# Reading a minibinder's interface with a rhodanese domain

A glutamate on a helix of the target meets a histidine and a pair of arginines from the binder. The target is a rhodanese domain-containing protein from Mucorales fungi, and the binder is an 85-residue minibinder. None of these designs has been made or tested, so structures and binding effects alike are predictions.

Target sequence: MSKFFASAQRFSRHIQVQRHLAQRLTLSSPSITTTAASWAAPRRAYSTEPSSSVVNFKDIQAIIKNKNKNCHLIDVREKTELMQGFIPTAENVPLSQFGKAWSLSADDFEAEFGFPKPDQNDTMVVYCQAGIRSAKAAGFLSQLGYEKIQNYQGSWADYAAKTKSP

Starting binder: QSPFISERGMRRTYRGHKNRAEIRLGPNSPKFRRLKREYRRIVRRFKRRVKRLKKQGPGKVPPEDWPTGKTLRRALRRAFDRIAQ

Backbone model:
Amino acid sequence: MSKFFASAQRFSRHIQVQRHLAQRLTLSSPSITTTAASWAAPRRAYSTEPSSSVVNFKDIQAIIKNKNKNCHLIDVREKTELMQGFIPTAENVPLSQFGKAWSLSADDFEAEFGFPKPDQNDTMVVYCQAGIRSAKAAGFLSQLGYEKIQNYQGSWADYAAKTKSP
Amino acid sequence: QSPFISERGMRRTYRGHKNRAEIRLGPNSPKFRRLKREYRRIVRRFKRRVKRLKKQGPGKVPPEDWPTGKTLRRALRRAFDRIAQ
């Protein structure tokens, strides 16, 4: 038994993914277009950029409370960062592994990360430590066809400040 | 090419689910220790079932109950839901 599980401690991070293609958002900042319809206007204005959807702490609290199975709170920090604290219900997919992670089949994704791969029609709420990595993550997911992407820009820094007393 | 989960597949699947559980529950929590024991028990059962079914064939076991990657992941998810609440 111990031999069977001893190899489970081998952590491989050989997939370096530099998804430098997510810079489609540099054109129109700030933009305040809020559209929920996915393909309803797919040929409309080349507005394929993800997320005008930035969410705040109140929105995160609502997500935690509602426990919607079609809404996924994704912490894109490295695993060691989550040991210091994370937002309740969050699953972890480190940004450093995004290229491998989202190219995996549903079967292999769950084998790697321990939870089912989110469906493309589901809402994805991403956060990191301070909002920079999660903005990159949101862009990556948009390029993969996830249509309902939200970025908690305040991220763990904001959540921790608002839920803990000094 | 076997329809049953391989030993390498079992190790990989166990590792992913254990690592997620460690993050969610903490490495030193009693719930994590209990869940880890339950995961090991489930994997041992799957290993025995694969060995038996490879030797004797599936018999009357329906395909949805075969020891596959899908059914192992389902069993681990159910154990997490039961123990971690």
């Amino acid at each position: 038994m111990s031999k069977f599980f001893a190899s489970a401690q081998r952590f491989s991070r050989h997939i370096q993914v530099q998804r430098h293609l997510a810079q489609r958002l540099t054109l129109s900042s700030p933009s305040i277009t809020t559209t929920a319809a996915s393909w309803a206007a797919p040929r409309r204005a080349y507005s394929t950029e993800p997320s005008s959807s930035v969410v705040n702490f109140k929105d995160i609290q609502a997500i935690i409370k509602n426990k919607n199975k079609n809404c996924h709170l994704i912490d894109v920090r490295e695993k060691t960062e989550l040991m210091q604290g994370f937002i309740p219900t969050a699953e972890n997919v480190p940004l450093s592994q995004f290229g491998k992670a989202w190219s995996l089949s549903a079967d292999d994704f769950e084998a790697e990360f321990g939870f089912p791969k989110p469906d493309q029609n589901d809402t994805m709420v991403v956060y990191c430590q301070a909002g920079i990595r999660s903005a990159k993550a949101a862009g990556f997911l948009s390029q993969l066809g996830y249509e309902k992407i939200q970025n908690y820009q305040g991220s763990w820094a904001d959540y921790a400040a608002k839920t803990k007393s000094p | 090419q076997s329809p049953f989960i391989s030993e390498r597949g079992m190790r990989r699947t166990y590792r992913g689910h254990k690592n997620r559980a460690e993050i969610r529950l903490g490495p030193n929590s009693p719930k994590f220790r209990r869940l880890k024991r339950e995961y090991r028990r489930i994997v041992r059962r799957f290993k025995r079932r694969v060995k038996r079914l490879k030797k004797q064939g599936p018999g009357k076991v329906p395909p949805e109950d075969w020891p596959t990657g899908k059914t192992l992941r389902r069993a681990l998810r159910r154990a997490f839901d039961r123990i971690a609440q």

That glutamate is Glu110, reached by His17 on the binder's first helix and by Arg73 and Arg77 on its third. The first helix also lies against target Lys79, Leu82 and Glu91. Each candidate is compared with the reference, the best design so far, which begins as the starting binder. All changes are to the binder.

## 1. Y14N

Problem: What happens when Y14N puts a small amide in the first helix?

Solution: It is predicted to impair binding severely. Tyr14 has no steady contact with the target, yet with asparagine the binder finds no reliable placement. The contacts do not explain this; the ring may support the binder's own structure.

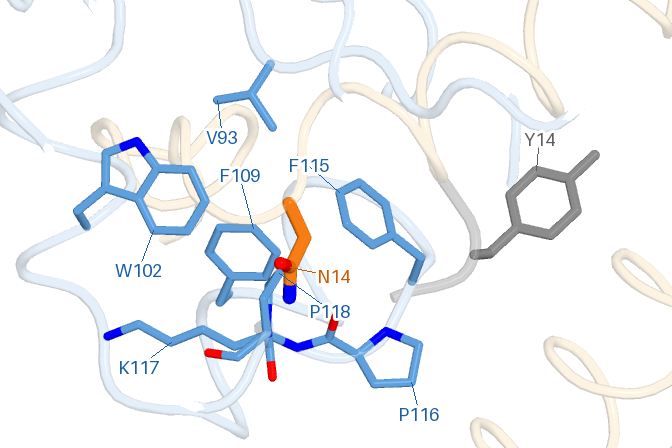
Y14N laid onto the reference pose, with the old side chain gray, the new one orange and target residues, including Phe109, Phe115 and Pro116, blue. The close-ups each come from a single predicted structure, whose polar contacts are dashed; the text follows the consensus of the predictions, so the two can differ.

## 2. I23M

Problem: Can methionine stand in for isoleucine in the first helix, as in I23M?

Solution: The change is predicted to impair binding. Ile23 rests against target Lys79 and Leu82. Methionine keeps Leu82 but leaves Lys79 for Phe86 and Glu91. Binder Glu22 loses its salt bridge to Lys79, while Arg12 gains one to target Glu112. A flexible chain probably seats this stretch less well than a compact, branched one.

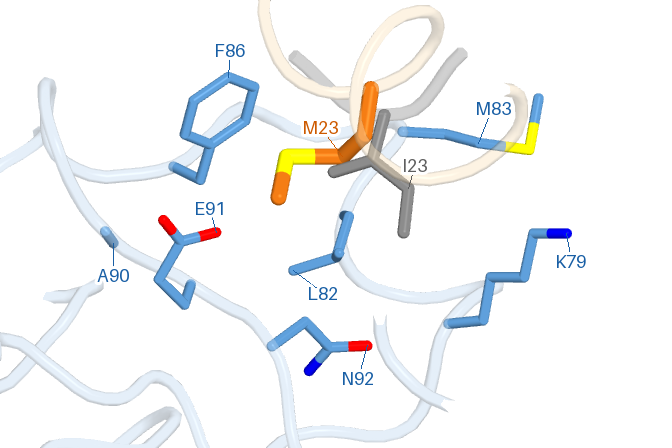
I23M with target Lys79, Leu82, Phe86 and Glu91.

## 3. Y14R

Problem: How does a long, charged side chain fare in Y14R?

Solution: Arginine is predicted to impair binding sharply. Again a tyrosine without steady target contacts is replaced, and the docking becomes uncertain. Since a small neutral residue and a large charged one fare alike, loss of the ring is the likelier cause.

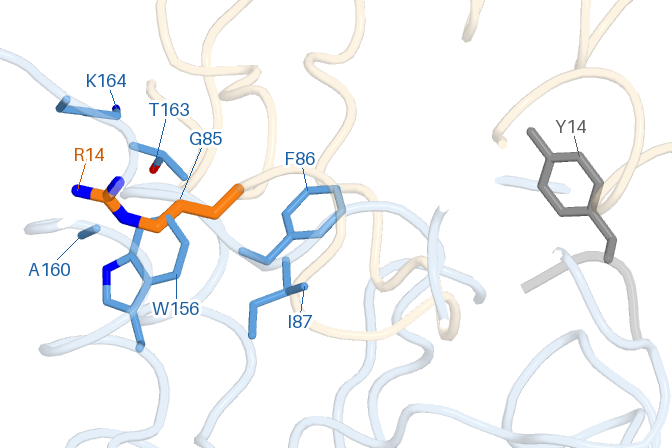
Y14R laid onto the reference pose, with target Phe86, Ile87 and Trp156.

## 4. R73E

Problem: What follows from R73E, a charge reversal in the third helix?

Solution: The reversal is predicted to impair binding greatly. Arg73 lies against target Asp107 and Glu110 and forms salt bridges with both. With glutamate, no convincing complex emerges, presumably because attraction to these acids turns into repulsion.

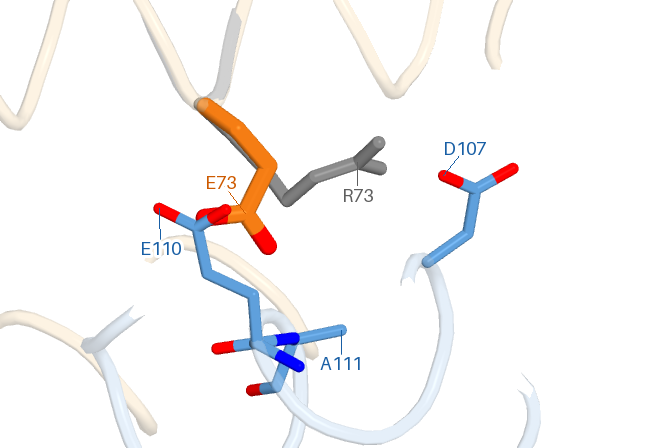
R73E laid onto the reference pose, with target Asp107, Glu110 and Ala111.

## 5. P67V

Problem: Does P67V, in a binder loop, make a difference?

Solution: It is predicted to improve binding, and this candidate becomes the reference. Neither proline nor valine touches the target steadily, and elsewhere binder Arg20 stops packing against target Glu91. Nothing there accounts for the gain, though releasing proline's constraint on the backbone may help the loop settle.

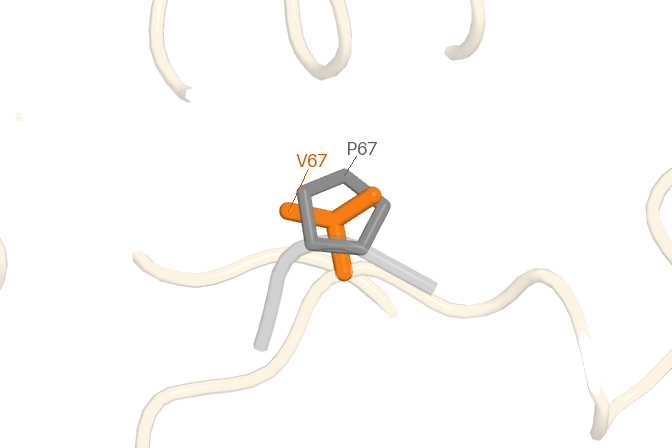
P67V, with no target residue near enough to draw.

## 6. H17R

Problem: What does H17R do in the first helix?

Solution: The longer side chain is predicted to impair binding. His17 lies against target Glu110 and Gly114, hydrogen bonding to the former and to the latter's backbone. Arginine retains only the Gly114 contacts. Binder Arg77 also loses Glu110, and Arg20 loses target Phe115, despite new packing by Arg12 and Ile23. Another long cation may disturb the arginines already here.

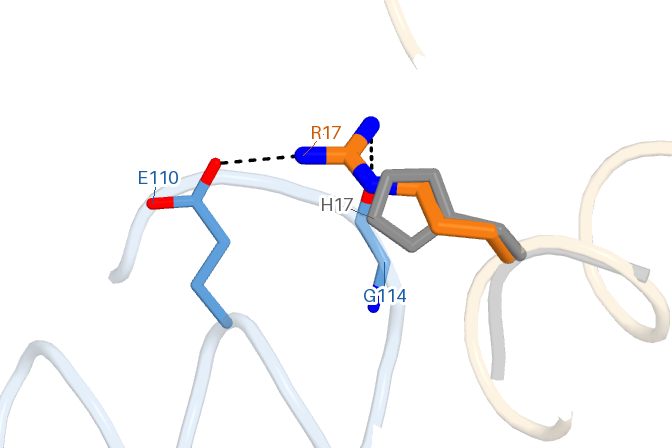
H17R with target Glu110 and Gly114.

## 7. E22R

Problem: What if E22R swaps an acid for a base in the first helix?

Solution: This is predicted to impair binding heavily. Glu22 forms a salt bridge with target Lys79 and leans on Met83. Arginine leaves the binder without a dependable position, probably because it sets positive charge against that lysine.

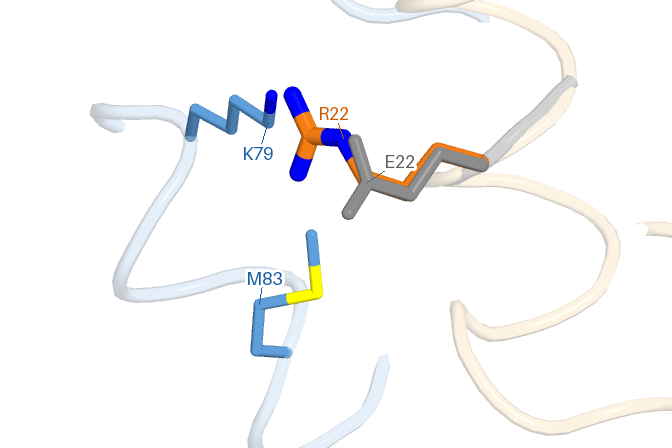
E22R laid onto the reference pose, with target Lys79 and Met83.

## 8. R24Y

Problem: How does an aromatic ring do in the first helix with R24Y?

Solution: Tyrosine is predicted to impair binding substantially. Arg24 makes a salt bridge with target Glu91. Its replacement touches Phe86 and hydrogen bonds to Glu91 and the Ala90 backbone, but the binder shifts and Arg20 leaves target Phe115. The new contacts apparently cannot repay the lost charge pair and altered seating.

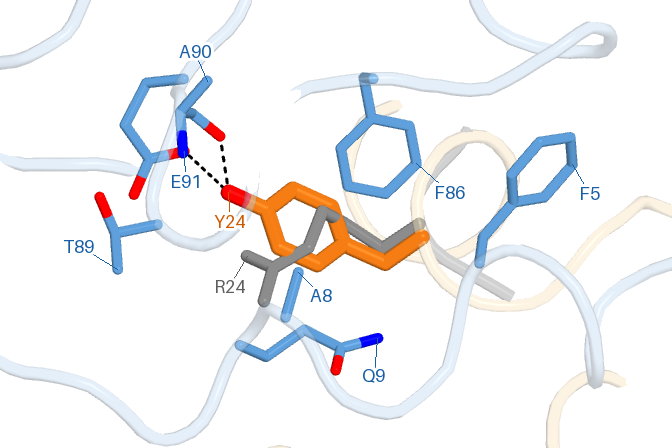
R24Y with target Phe86, Ala90 and Glu91.

## 9. H17N

Problem: What happens when H17N exchanges a ring for an amide?

Solution: Predicted binding is essentially unchanged, so the reference stays. Asparagine gives up histidine's hydrogen bonds and only grazes target Gly114. Binder Arg20, Arg73 and Arg77 lose some packing, while Asn19 and Glu22 gain contacts with target Lys79, and Arg12 with Ala111. These shifts may cancel, and histidine's hydrogen bonds seem dispensable.

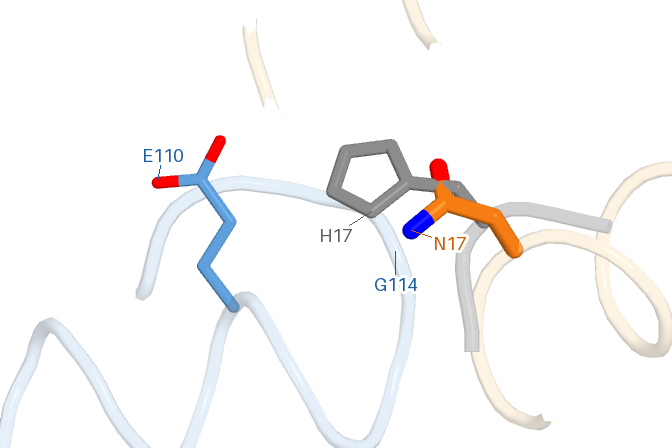
H17N with target Glu110 and Gly114.

## 10. H17K

Problem: What does lysine bring to the same position in H17K?

Solution: It is predicted to impair binding. Lysine keeps the packing on target Glu110 and Gly114 and the backbone hydrogen bond, and even forms a salt bridge with Glu110. Binder Arg20 and Ile23 gain packing, but Arg77 no longer lies against Glu110. As with arginine, a long cation may be unwelcome beside an acid that already has positive partners.

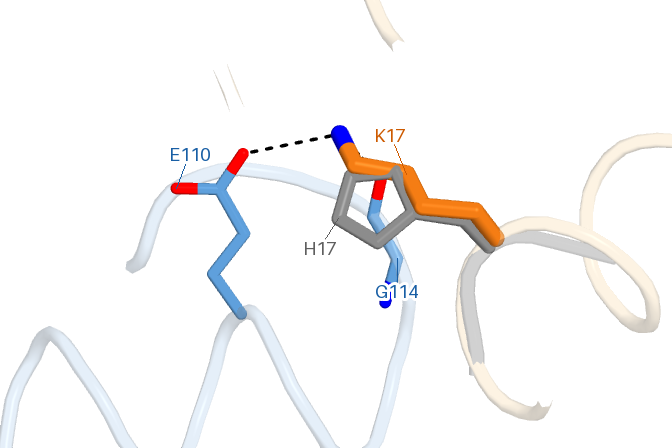
H17K with target Glu110 and Gly114.

## 11. E64K

Problem: What comes of E64K, a charge reversal in a binder loop?

Solution: The change is predicted to improve binding and joins P67V in the reference. Neither side chain holds a steady target contact. Elsewhere, binder Asn19 gains packing and a hydrogen bond with target Lys79, and Arg20 again rests on Glu91. The effect looks indirect; extra positive charge may suit this largely acidic site.

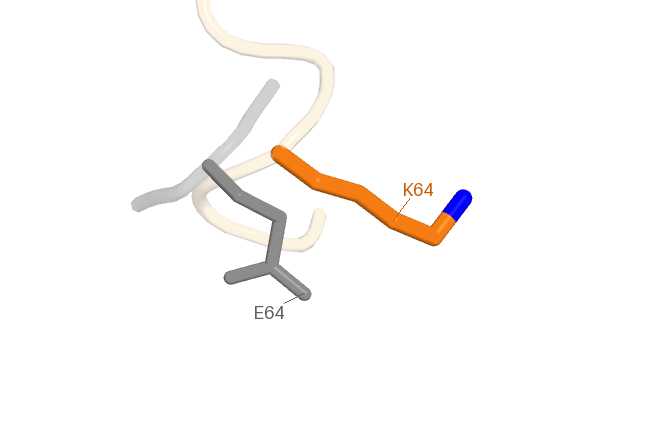
E64K, with no target residue near enough to draw.

## 12. R12Q

Problem: Does it matter if R12Q removes a charge from the first helix?

Solution: It is predicted to leave binding about level, and Arg12 is kept. The salt bridge to target Asp108 gives way to packing on Ala111 and a hydrogen bond to Glu112. One polar contact appears able to replace another here.

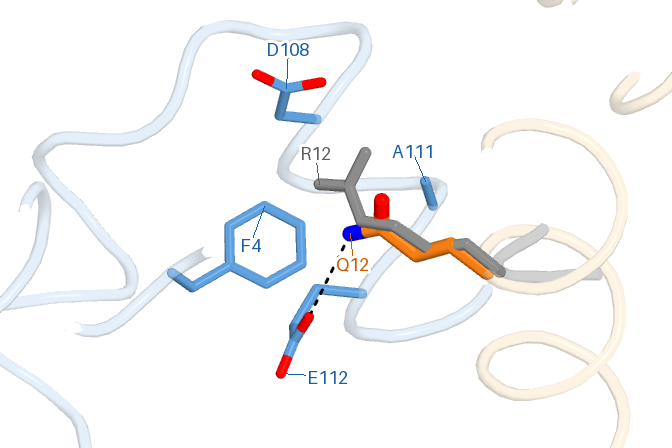
R12Q with target Asp108, Ala111 and Glu112.

## 13. R77L

Problem: How does a hydrophobic residue fare in the third helix with R77L?

Solution: Leucine is predicted to impair binding markedly. Arg77 lies against target Glu110 and Pro116, with a salt bridge to the glutamate. Leucine keeps only Pro116. Binder His17 also stops packing on Glu110, although Arg20 gains a hydrogen bond to the target's Gly114 backbone. Losing the charge pair probably loosens the cluster around Glu110.

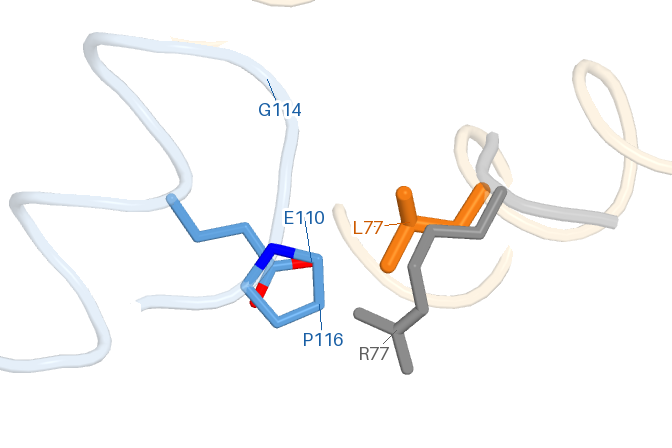
R77L with target Glu110, Gly114 and Pro116.

## 14. H17F

Problem: What if H17F replaces a polar ring with a nonpolar one?

Solution: Phenylalanine is predicted to improve binding greatly, and it enters the reference. It covers target Glu110 and Gly114 as histidine does, without the hydrogen bond to Glu110, while binder Arg77 leaves target Pro116. Glycine has no side chain, so a broad ring can lie close to its backbone. Flat, uncharged coverage plausibly explains why phenylalanine outdoes both the small amide and the long cations.

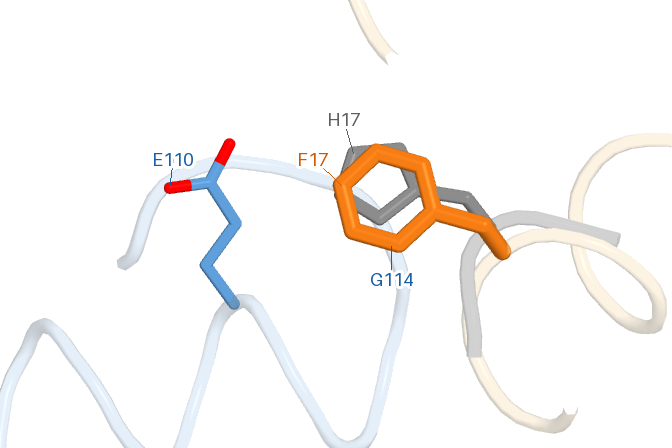
H17F with target Glu110 and Gly114.

## 15. I23L

Problem: What does moving a single branch do in I23L?

Solution: The isomer is predicted to impair binding severely. In the current reference, Ile23 nestles among target Lys79, Leu82, Met83 and Asn92. Leucine reaches only Leu82, and binder Pro27 loses target Met83. Together with methionine, this suggests that the patch selects for isoleucine's shape, branched close to the backbone.

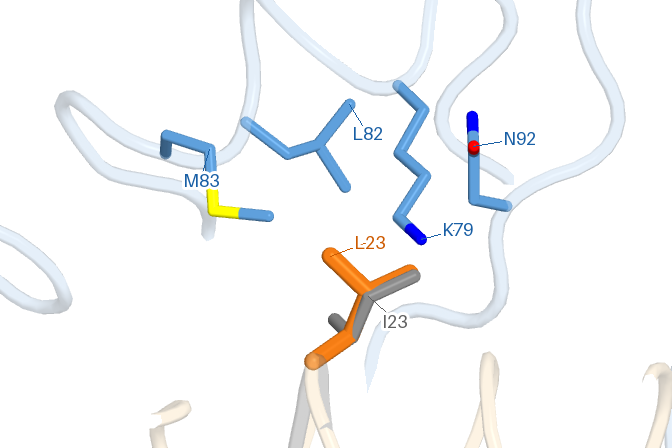
I23L with target Lys79, Leu82, Met83 and Asn92.

## 16. R20H

Problem: Can histidine take arginine's place in the first helix, as in R20H?

Solution: Predicted binding hardly moves, and the reference keeps Arg20. Arginine lies against target Glu91, Gly114 and Phe115, with a salt bridge to Glu91. Histidine preserves the Gly114 and Phe115 packing and offers Glu91 a hydrogen bond, which apparently suffices.

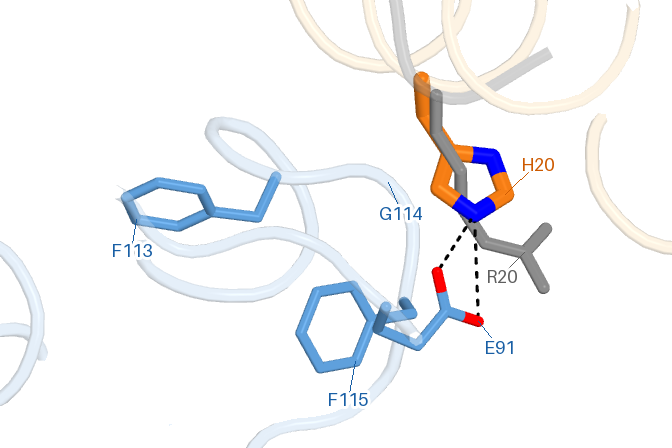
R20H with target Glu91, Gly114 and Phe115.

## 17. R20L

Problem: What about leucine at that position, in R20L?

Solution: It is predicted to impair binding drastically. Arginine's contacts with target Glu91, Gly114 and Phe115 give way to a complex with no trustworthy arrangement. Unlike arginine and histidine, leucine cannot hydrogen bond to Glu91, which likely matters most.

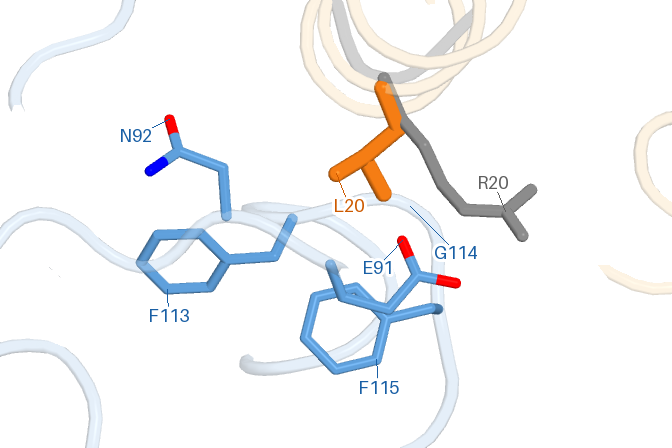
R20L laid onto the reference pose, with target Glu91, Gly114 and Phe115.

## What this target wants

The best design carries P67V, E64K and H17F. It is predicted to bind far better than the starting binder, with a confidently modelled interface.

Final binder: QSPFISERGMRRTYRGFKNRAEIRLGPNSPKFRRLKREYRRIVRRFKRRVKRLKKQGPGKVPPKDWVTGKTLRRALRRAFDRIAQ

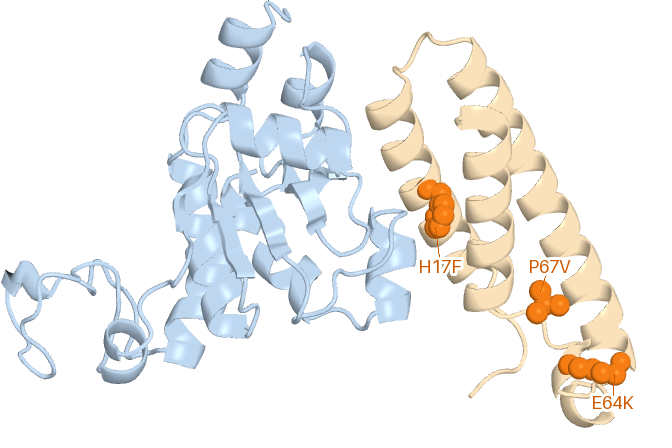
The final complex, with the target pale blue, the binder pale orange and the changed side chains as orange spheres.

The predictions favor a flat, nonpolar ring at binder position 17, over target Glu110 and Gly114. Beside it, they favor Arg73 and Arg77 as partners for Glu110, with Arg73 also reaching Asp107. Target Glu91 is best met by Arg24 and by a hydrogen bond donor at position 20, either arginine or histidine. Target Lys79 suits the acidic Glu22, and the patch around Leu82 suits isoleucine at 23. Position 12 accepts arginine or glutamine. Away from steady target contact, the predictions favor keeping Tyr14 and adopting Lys64 and Val67.

They disfavor long cations at 17, reversed charges at 22 or 73, leucine at 20 or 77, tyrosine at 24, and even close relatives of isoleucine at 23.